# Mutating a nanobody against a bacterial cold-shock protein

The target was a bacterial protein of the cold-shock DNA-binding family.

Target sequence: MWFTAVNDTRQKIRRAPASNKEYTVAQGTVKWFNAEKGFGFIAVDGGQDVFVHYTAIQMEGYKTLDQNQRVEFEIVQGQKGPQADAVRPLSS

Starting nanobody, numbered sequentially along the chain: QVQLQESGGGLVQSGGSLRLSCAASRNNDNILEFGWYRQAPGNQRELVASIILEVFIDYVDSVKGRFTISRDIAENTVYLQMNSLNPEDTAVYYCKGSNFEGPREEDYWGKGTQVTVSS

Modelled complex:
């Protein structure tokens, strides 16, 4: 009954700052992409779906993706959740 | 069932400012894109500004630098700040929300709010 007070001197656990420039390279399959609107979603291998905007696609000419296309990309944190960046087709 | 309600329209002198608001009633989490459209009498409805999530923004050239679209997710509201208004901006302004079930787009329209710019 006397295990007291010392618990109150423990520092608060500080949340480590998250870096928006995380270098996690991921692979996934394009779930869908609406070419007229310029956005869609990628099903990440072993992860949750991520949003992709056409401005994140590293491609010459018209930037678009096809359903079931295999892609490589970076995951960055957006205000409404994770987003894909540096999206490019997988060569094989 | 989403309902969109515009407000903030009215009569303003040339060079003036208005701020339009578009409140969504519910199911806002499924709406990925909002847009402001306008229609003058006898013309087709035209896009003015669009916003995807809260960060991917586009404008028609005639309003760039004068109009600003923004979204407040917590208030479930989209705004259009209109500055340096001129008579050619006179129209009924409509809010559009777009839900996506996969690639399939489902659109919701507000009833519109009148903006009139006098010379």

All structures and effects described here came from computation, and none was measured in the lab.

## Phe56Trp and Gly102Asp

In the nanobody's CDR2, Phe56 rested against the target's Phe51, His53 and Gln83, while Gly102 in CDR3 grazed the target's Trp32. Replacing them with tryptophan and aspartate gave a far poorer predicted binder. The variant could not be placed reliably on the target, and either the larger ring or the new charged side chain could have been responsible.

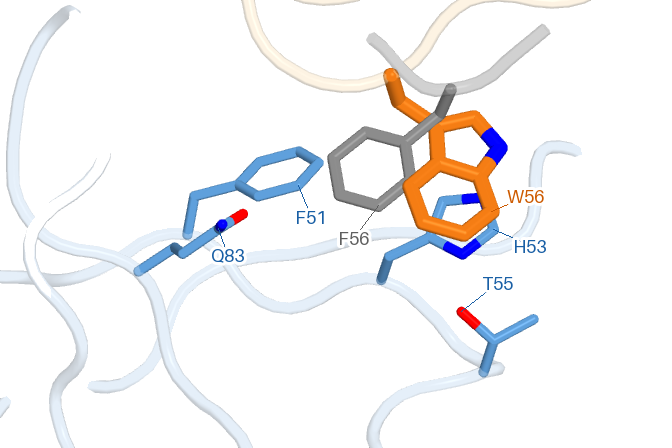
Phe56Trp beside the target's Phe51, His53 and Gln83, with the old side chain in gray, the new one in orange and target residues in blue. Only one of the repeated predictions is pictured each time, with dashes for its possible hydrogen bonds; the description keeps to bonds found in a majority of the models.

## Ile52Met and Pro103Phe

Ile52 in CDR2 lay against the target's Phe39 and Phe51. Pro103 in CDR3 met the target's Trp32 and made a backbone hydrogen bond to its Asn34. The double mutant ranked worse, with no dependable binding geometry. Both replacements were hydrophobic, so shape or loop rigidity may have mattered.

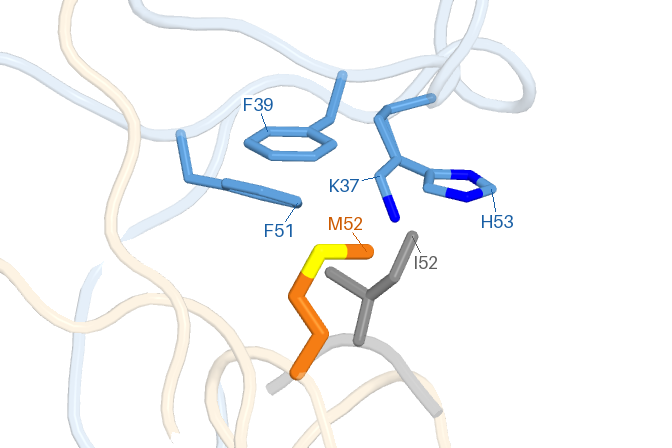
Ile52Met near the target's Phe39 and Phe51.

## Phe100Val

The CDR3 residue Phe100 nestled among the target's Trp32, Lys37 and Phe39. Valine here was predicted to be deleterious and left the pose uncertain. Its short side chain probably could not cover the aromatic surface that the ring had spanned.

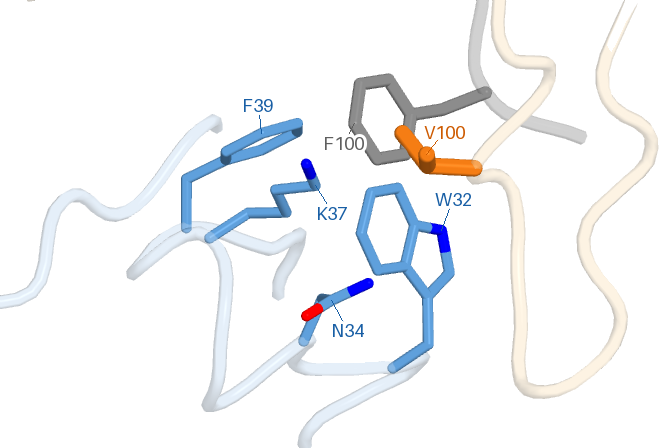
Phe100Val with the target's Trp32, Lys37 and Phe39.

## Leu32Ser and Phe56Asn

This variant changed Leu32, which sat in CDR1 against the target's Phe39 and Phe41, along with Phe56, the partner of the target's Phe51, His53 and Gln83. By the model, it was much less likely to bind. No convincing complex emerged, plausibly because small polar residues had replaced hydrophobic ones facing aromatic rings.

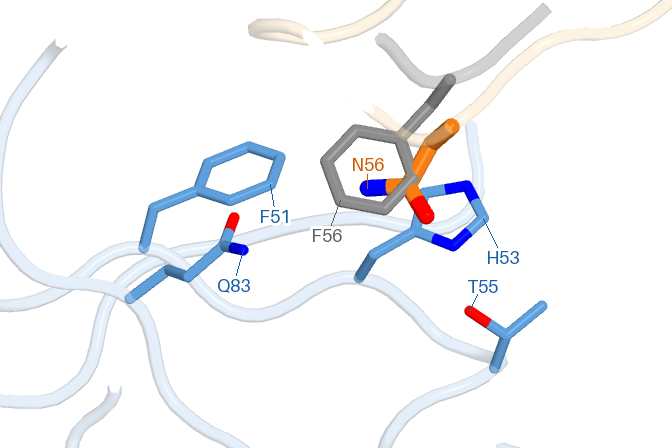
Phe56Asn next to the target's Phe51, His53 and Gln83.

## Ile31Leu and Leu53Asn

Ile31 in CDR1 had no consistent partner on the target, whereas Leu53 in CDR2 leaned on the target's Phe51. With leucine and asparagine in their places, the nanobody ranked better and became the incumbent. Leu31 stayed out of steady contact and Asn53 still met Phe51, so the contacts did not explain the gain.

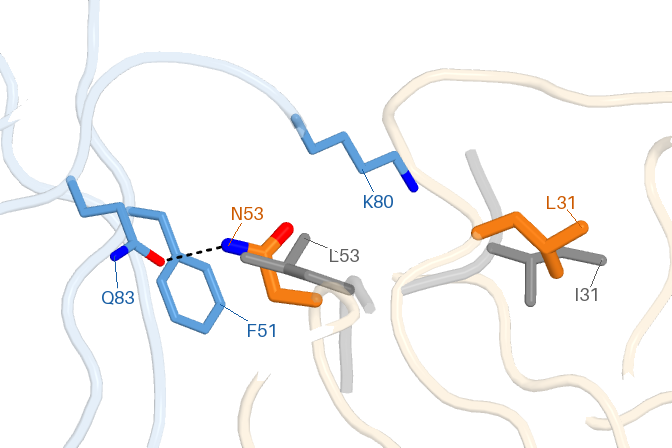
Leu53Asn and Ile31Leu near the target's Phe51, Lys80 and Gln83, with the old binder superimposed on the new pose.

## Val55Glu

Val55 in CDR2 only brushed the target's Gln83. Glutamate was predicted to be beneficial and was carried forward. It lay along the target's Gln79 and hydrogen-bonded both to that residue's backbone and to Gln83. A longer, polar side chain apparently reached hydrogen-bond donors that valine could not use.

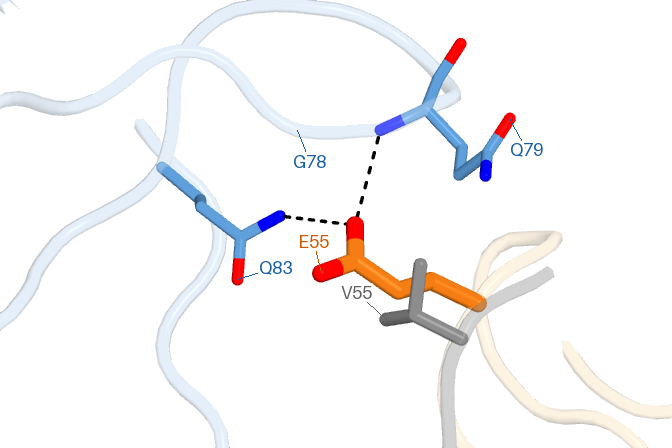
Val55Glu with the target's Gly78, Gln79 and Gln83.

## Glu33Arg and Pro103Ile

Glu33 in CDR1 formed a salt bridge with the target's Lys37, and Pro103 engaged the target's Trp32 and Asn34. Swapping in arginine and isoleucine made a poorer predicted binder than the incumbent. Arg33 still touched Lys37 but could not pair with its charge, and Ile103 merely skimmed the target's Trp32, Phe33 and Asn34, without the hydrogen bond. Either loss may have outweighed the relief of a like-charge encounter between the nanobody's Lys96 and the target's Lys37.

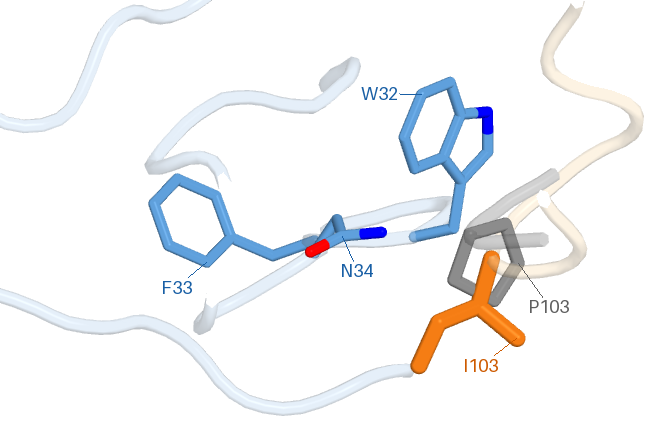
Pro103Ile beside the target's Trp32, Phe33 and Asn34.

## Phe56Gln and Gly102Val

Glutamine replaced the Phe56 ring that faced the target's Phe51, His53 and Gln83, and valine replaced the glycine at the edge of the target's Trp32. The variant ranked far worse and found no reliable pose. Lost aromatic packing and a more constrained CDR3 backbone were both possible causes.

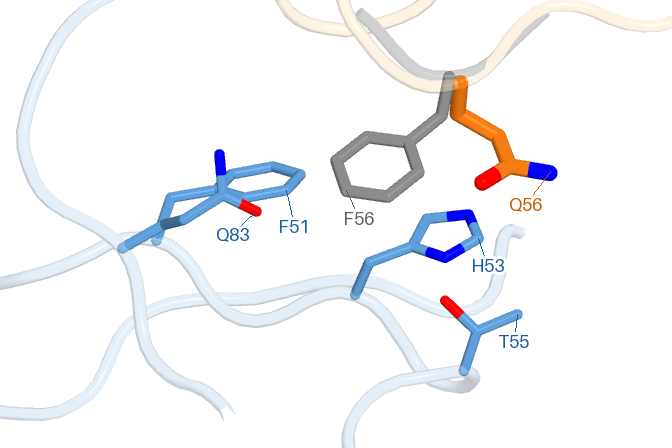
Phe56Gln near the target's Phe51, His53 and Gln83, with the variant superimposed on the earlier design's pose.

## Leu32Tyr and Glu55Gln

Leu32 covered the target's Phe39 and Phe41, and Glu55 held its Gln79 and Gln83. Mutating both was predicted to be deleterious. Tyr32 kept the phenylalanines and also reached the target's Lys80, but Gln55 retained only the bond to Gln83. Lys80 also lost the nanobody's Glu54 and now lay by framework residues Ile73 and the like-charged Arg71. A poorer fit along this target loop may have been the cost.

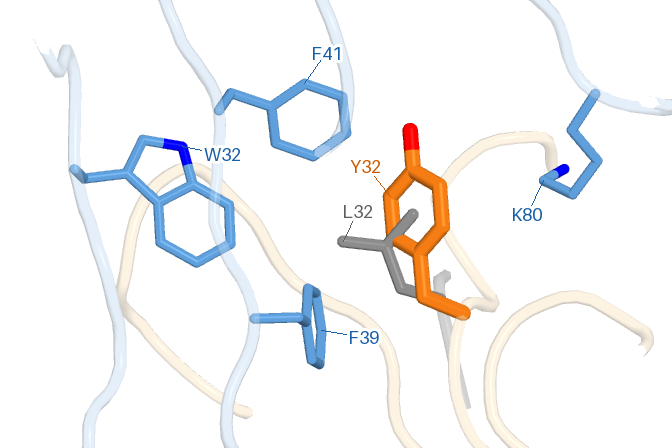
Leu32Tyr among the target's Phe39, Phe41 and Lys80.

## Glu54Gln and Gly102Ile

Glu54 in CDR2 rested on the target's Lys80, and Gly102 lightly touched its Trp32. Glutamine and isoleucine at these positions left the nanobody far less likely to bind, by the model. Gln54 stayed on Lys80 and added a backbone hydrogen bond, but Ile102 made no lasting contact and the pose moved. Glu55 let go of the target's Gln79, and Phe56 of its Gln83. The lost charge or the added bulk could have caused the shift.

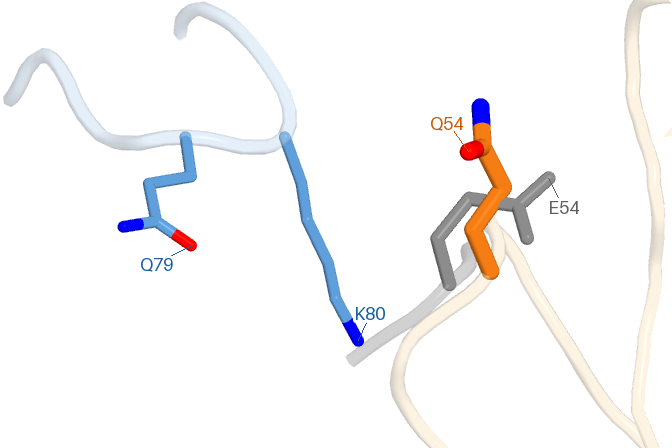
Glu54Gln with the target's Gln79 and Lys80.

## Ile57Thr and Glu101Pro

Neither Ile57 in CDR2 nor Glu101 in CDR3 touched the target consistently. The variant carrying threonine and proline was a better predicted binder and took over as the incumbent. The new residues made no steady contacts either, and the nanobody's Glu105 even lost its salt bridge to the target's Lys37. Proline may have stiffened CDR3 helpfully, but the contacts offered no explanation, and neither mutation was tried alone.

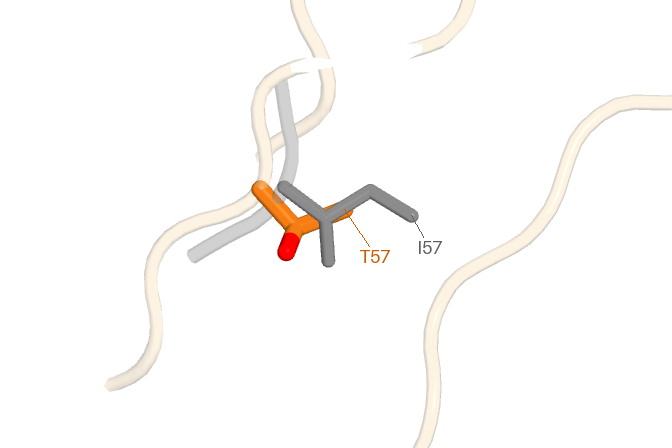
Ile57Thr, with no target residue near enough to be drawn.

## Gly102Pro

Gly102, still just skirting the target's Trp32, was now mutated by itself. Proline was predicted to be strongly deleterious. It pressed against Trp32, as did the nanobody's Leu32 and Pro101, but Pro103 lost both that ring and its hydrogen bond to the target's Asn34. The loop probably needed glycine's small size or backbone freedom to position Pro103.

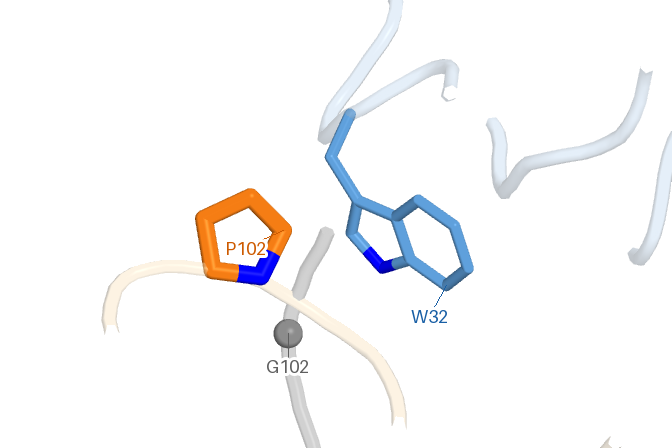
Gly102Pro against the target's Trp32.

## Phe56Leu

Leucine alone replaced Phe56 at its site by the target's Phe51, His53 and Gln83. The result ranked far worse. Leu56 kept Phe51 and His53 but no longer reached Gln83, and the return of the salt bridge from Glu105 to the target's Lys37 did not compensate. The site seemed to need the size and flat face of a phenyl ring as well as its hydrophobicity.

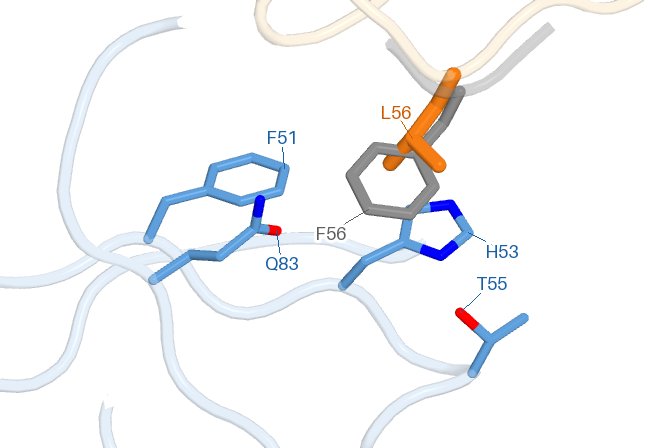
Phe56Leu beside the target's Phe51, His53 and Gln83.

## Ile52Val and Phe56Ser

Ile52 bridged the target's Phe39 and Phe51, and Phe56 met Phe51, His53 and Gln83. Shrinking both produced a much poorer predicted binder with no trustworthy pose. Given the leucine result, losing the ring could have been enough, so the effect of Val52 remained unknown.

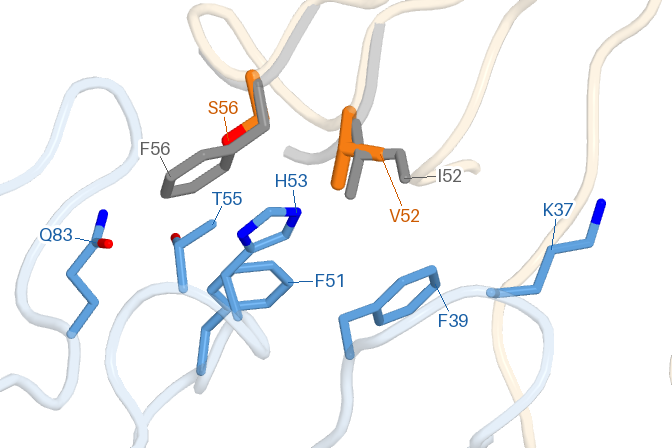
Phe56Ser and Ile52Val near the target's Phe39, Phe51, His53 and Gln83, with the variant superimposed on the earlier design's pose.

## Asn28Tyr and Asp29Trp

In CDR1, Asn28 made glancing contact with the target's Lys80, and Asp29 shared a backbone hydrogen bond with it. Aromatic residues at both positions made the nanobody less likely to bind, by the model. Tyr28 found no steady partner and Trp29 only grazed Lys80. Leu32 picked up the target's Phe51, but Glu55 lost its bond to the backbone of the target's Gln79. Bulky rings may have suited this polar loop less well than the small polar residues did.

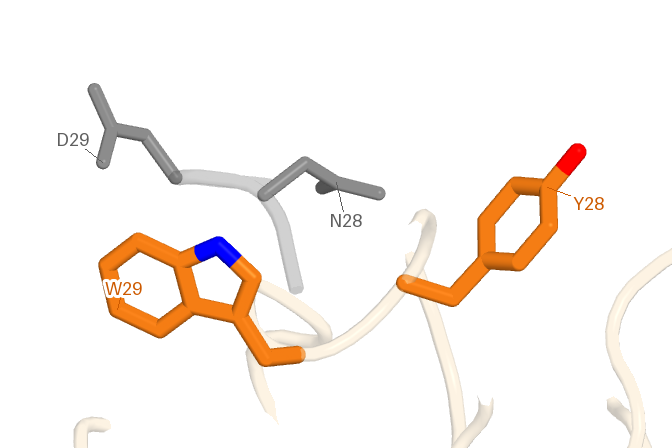
Asp29Trp and Asn28Tyr, with the old binder superimposed on the new pose and no target residue near enough to be drawn.

## Glu33Arg and Gly102Lys

Positive charges replaced Glu33, the salt-bridge partner of the target's Lys37, and Gly102, on the fringe of its Trp32. The pair was predicted to be highly deleterious, and the complex could not be modelled with confidence. Repulsion from Lys37 and the loss of glycine could each have contributed.

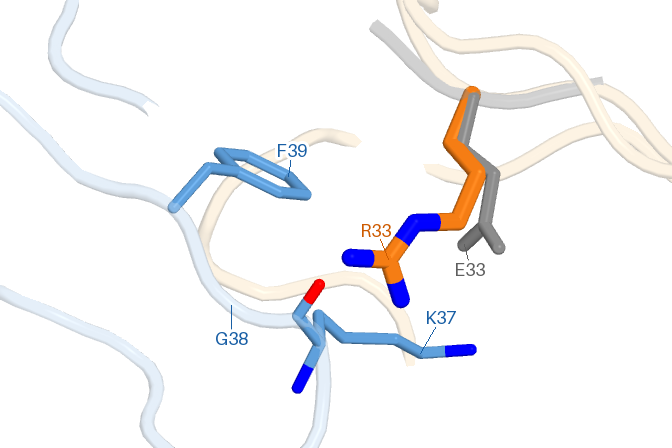
Glu33Arg near the target's Lys37 and Phe39, with the variant superimposed on the earlier design's pose.

## Asp107Asn

Asp107 in CDR3 had no regular contact with the target. Its neutral counterpart, asparagine, ranked worse than the incumbent. Asn107 also stayed clear of the target, and the only new contact was between the nanobody's Leu32 and the target's Phe51, which left the decline unexplained.

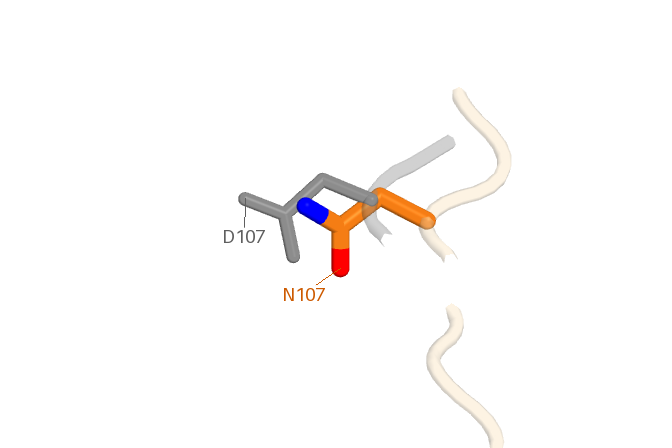
Asp107Asn, with no target residue near enough to be drawn.

## What this target wants from a binder

The best design carried Ile31Leu, Leu53Asn, Val55Glu, Ile57Thr and Glu101Pro. It ranked far better than the starting nanobody, though its predicted interface was only moderately confident.

Final sequence: QVQLQESGGGLVQSGGSLRLSCAASRNNDNLLEFGWYRQAPGNQRELVASIINEEFTDYVDSVKGRFTISRDIAENTVYLQMNSLNPEDTAVYYCKGSNFPGPREEDYWGKGTQVTVSS

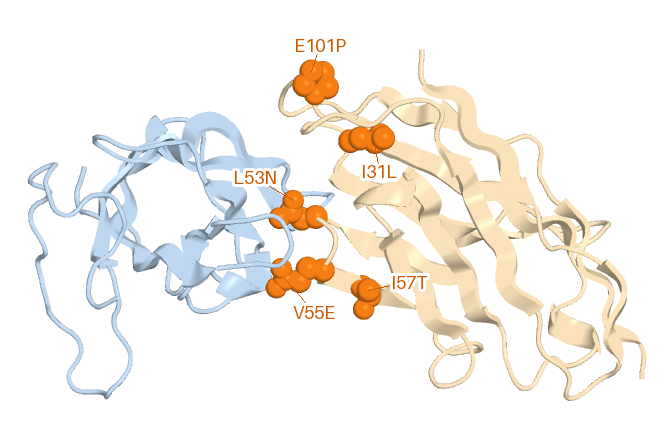
The final complex, with the target in pale blue, the nanobody in pale orange and the mutated side chains as orange spheres.

The predictions favored hydrophobic cover for the target's exposed aromatic residues. The nanobody's Leu32 and Ile52 lay across Phe39, Phe41 and Phe51, while its Phe100 and Pro103 covered Trp32. Single mutations supported keeping phenylalanine at binder position 100 and especially at 56, opposite the target's Phe51, His53 and Gln83. The evidence for Leu32, Ile52 and Pro103 came only from double mutants.

Around that core, the predictions favored acidic and polar residues. In the final design, Glu33 paired with the target's Lys37 and Glu54 with its Lys80, which Asp29 and Asn53 also contacted. Glu55, hydrogen-bonded to the target's Gln79 and Gln83, was the only gain traceable to a single mutation.

The computed results argued against smaller side chains at binder positions 56 and 100, and against replacing Gly102, since every variant that did so ranked far worse. More tentatively, they discouraged a positive charge at 33 and bulky rings at 28 and 29. Residues without steady target contacts also mattered, as Asp107 showed, so an outcome could not always be read from the interface.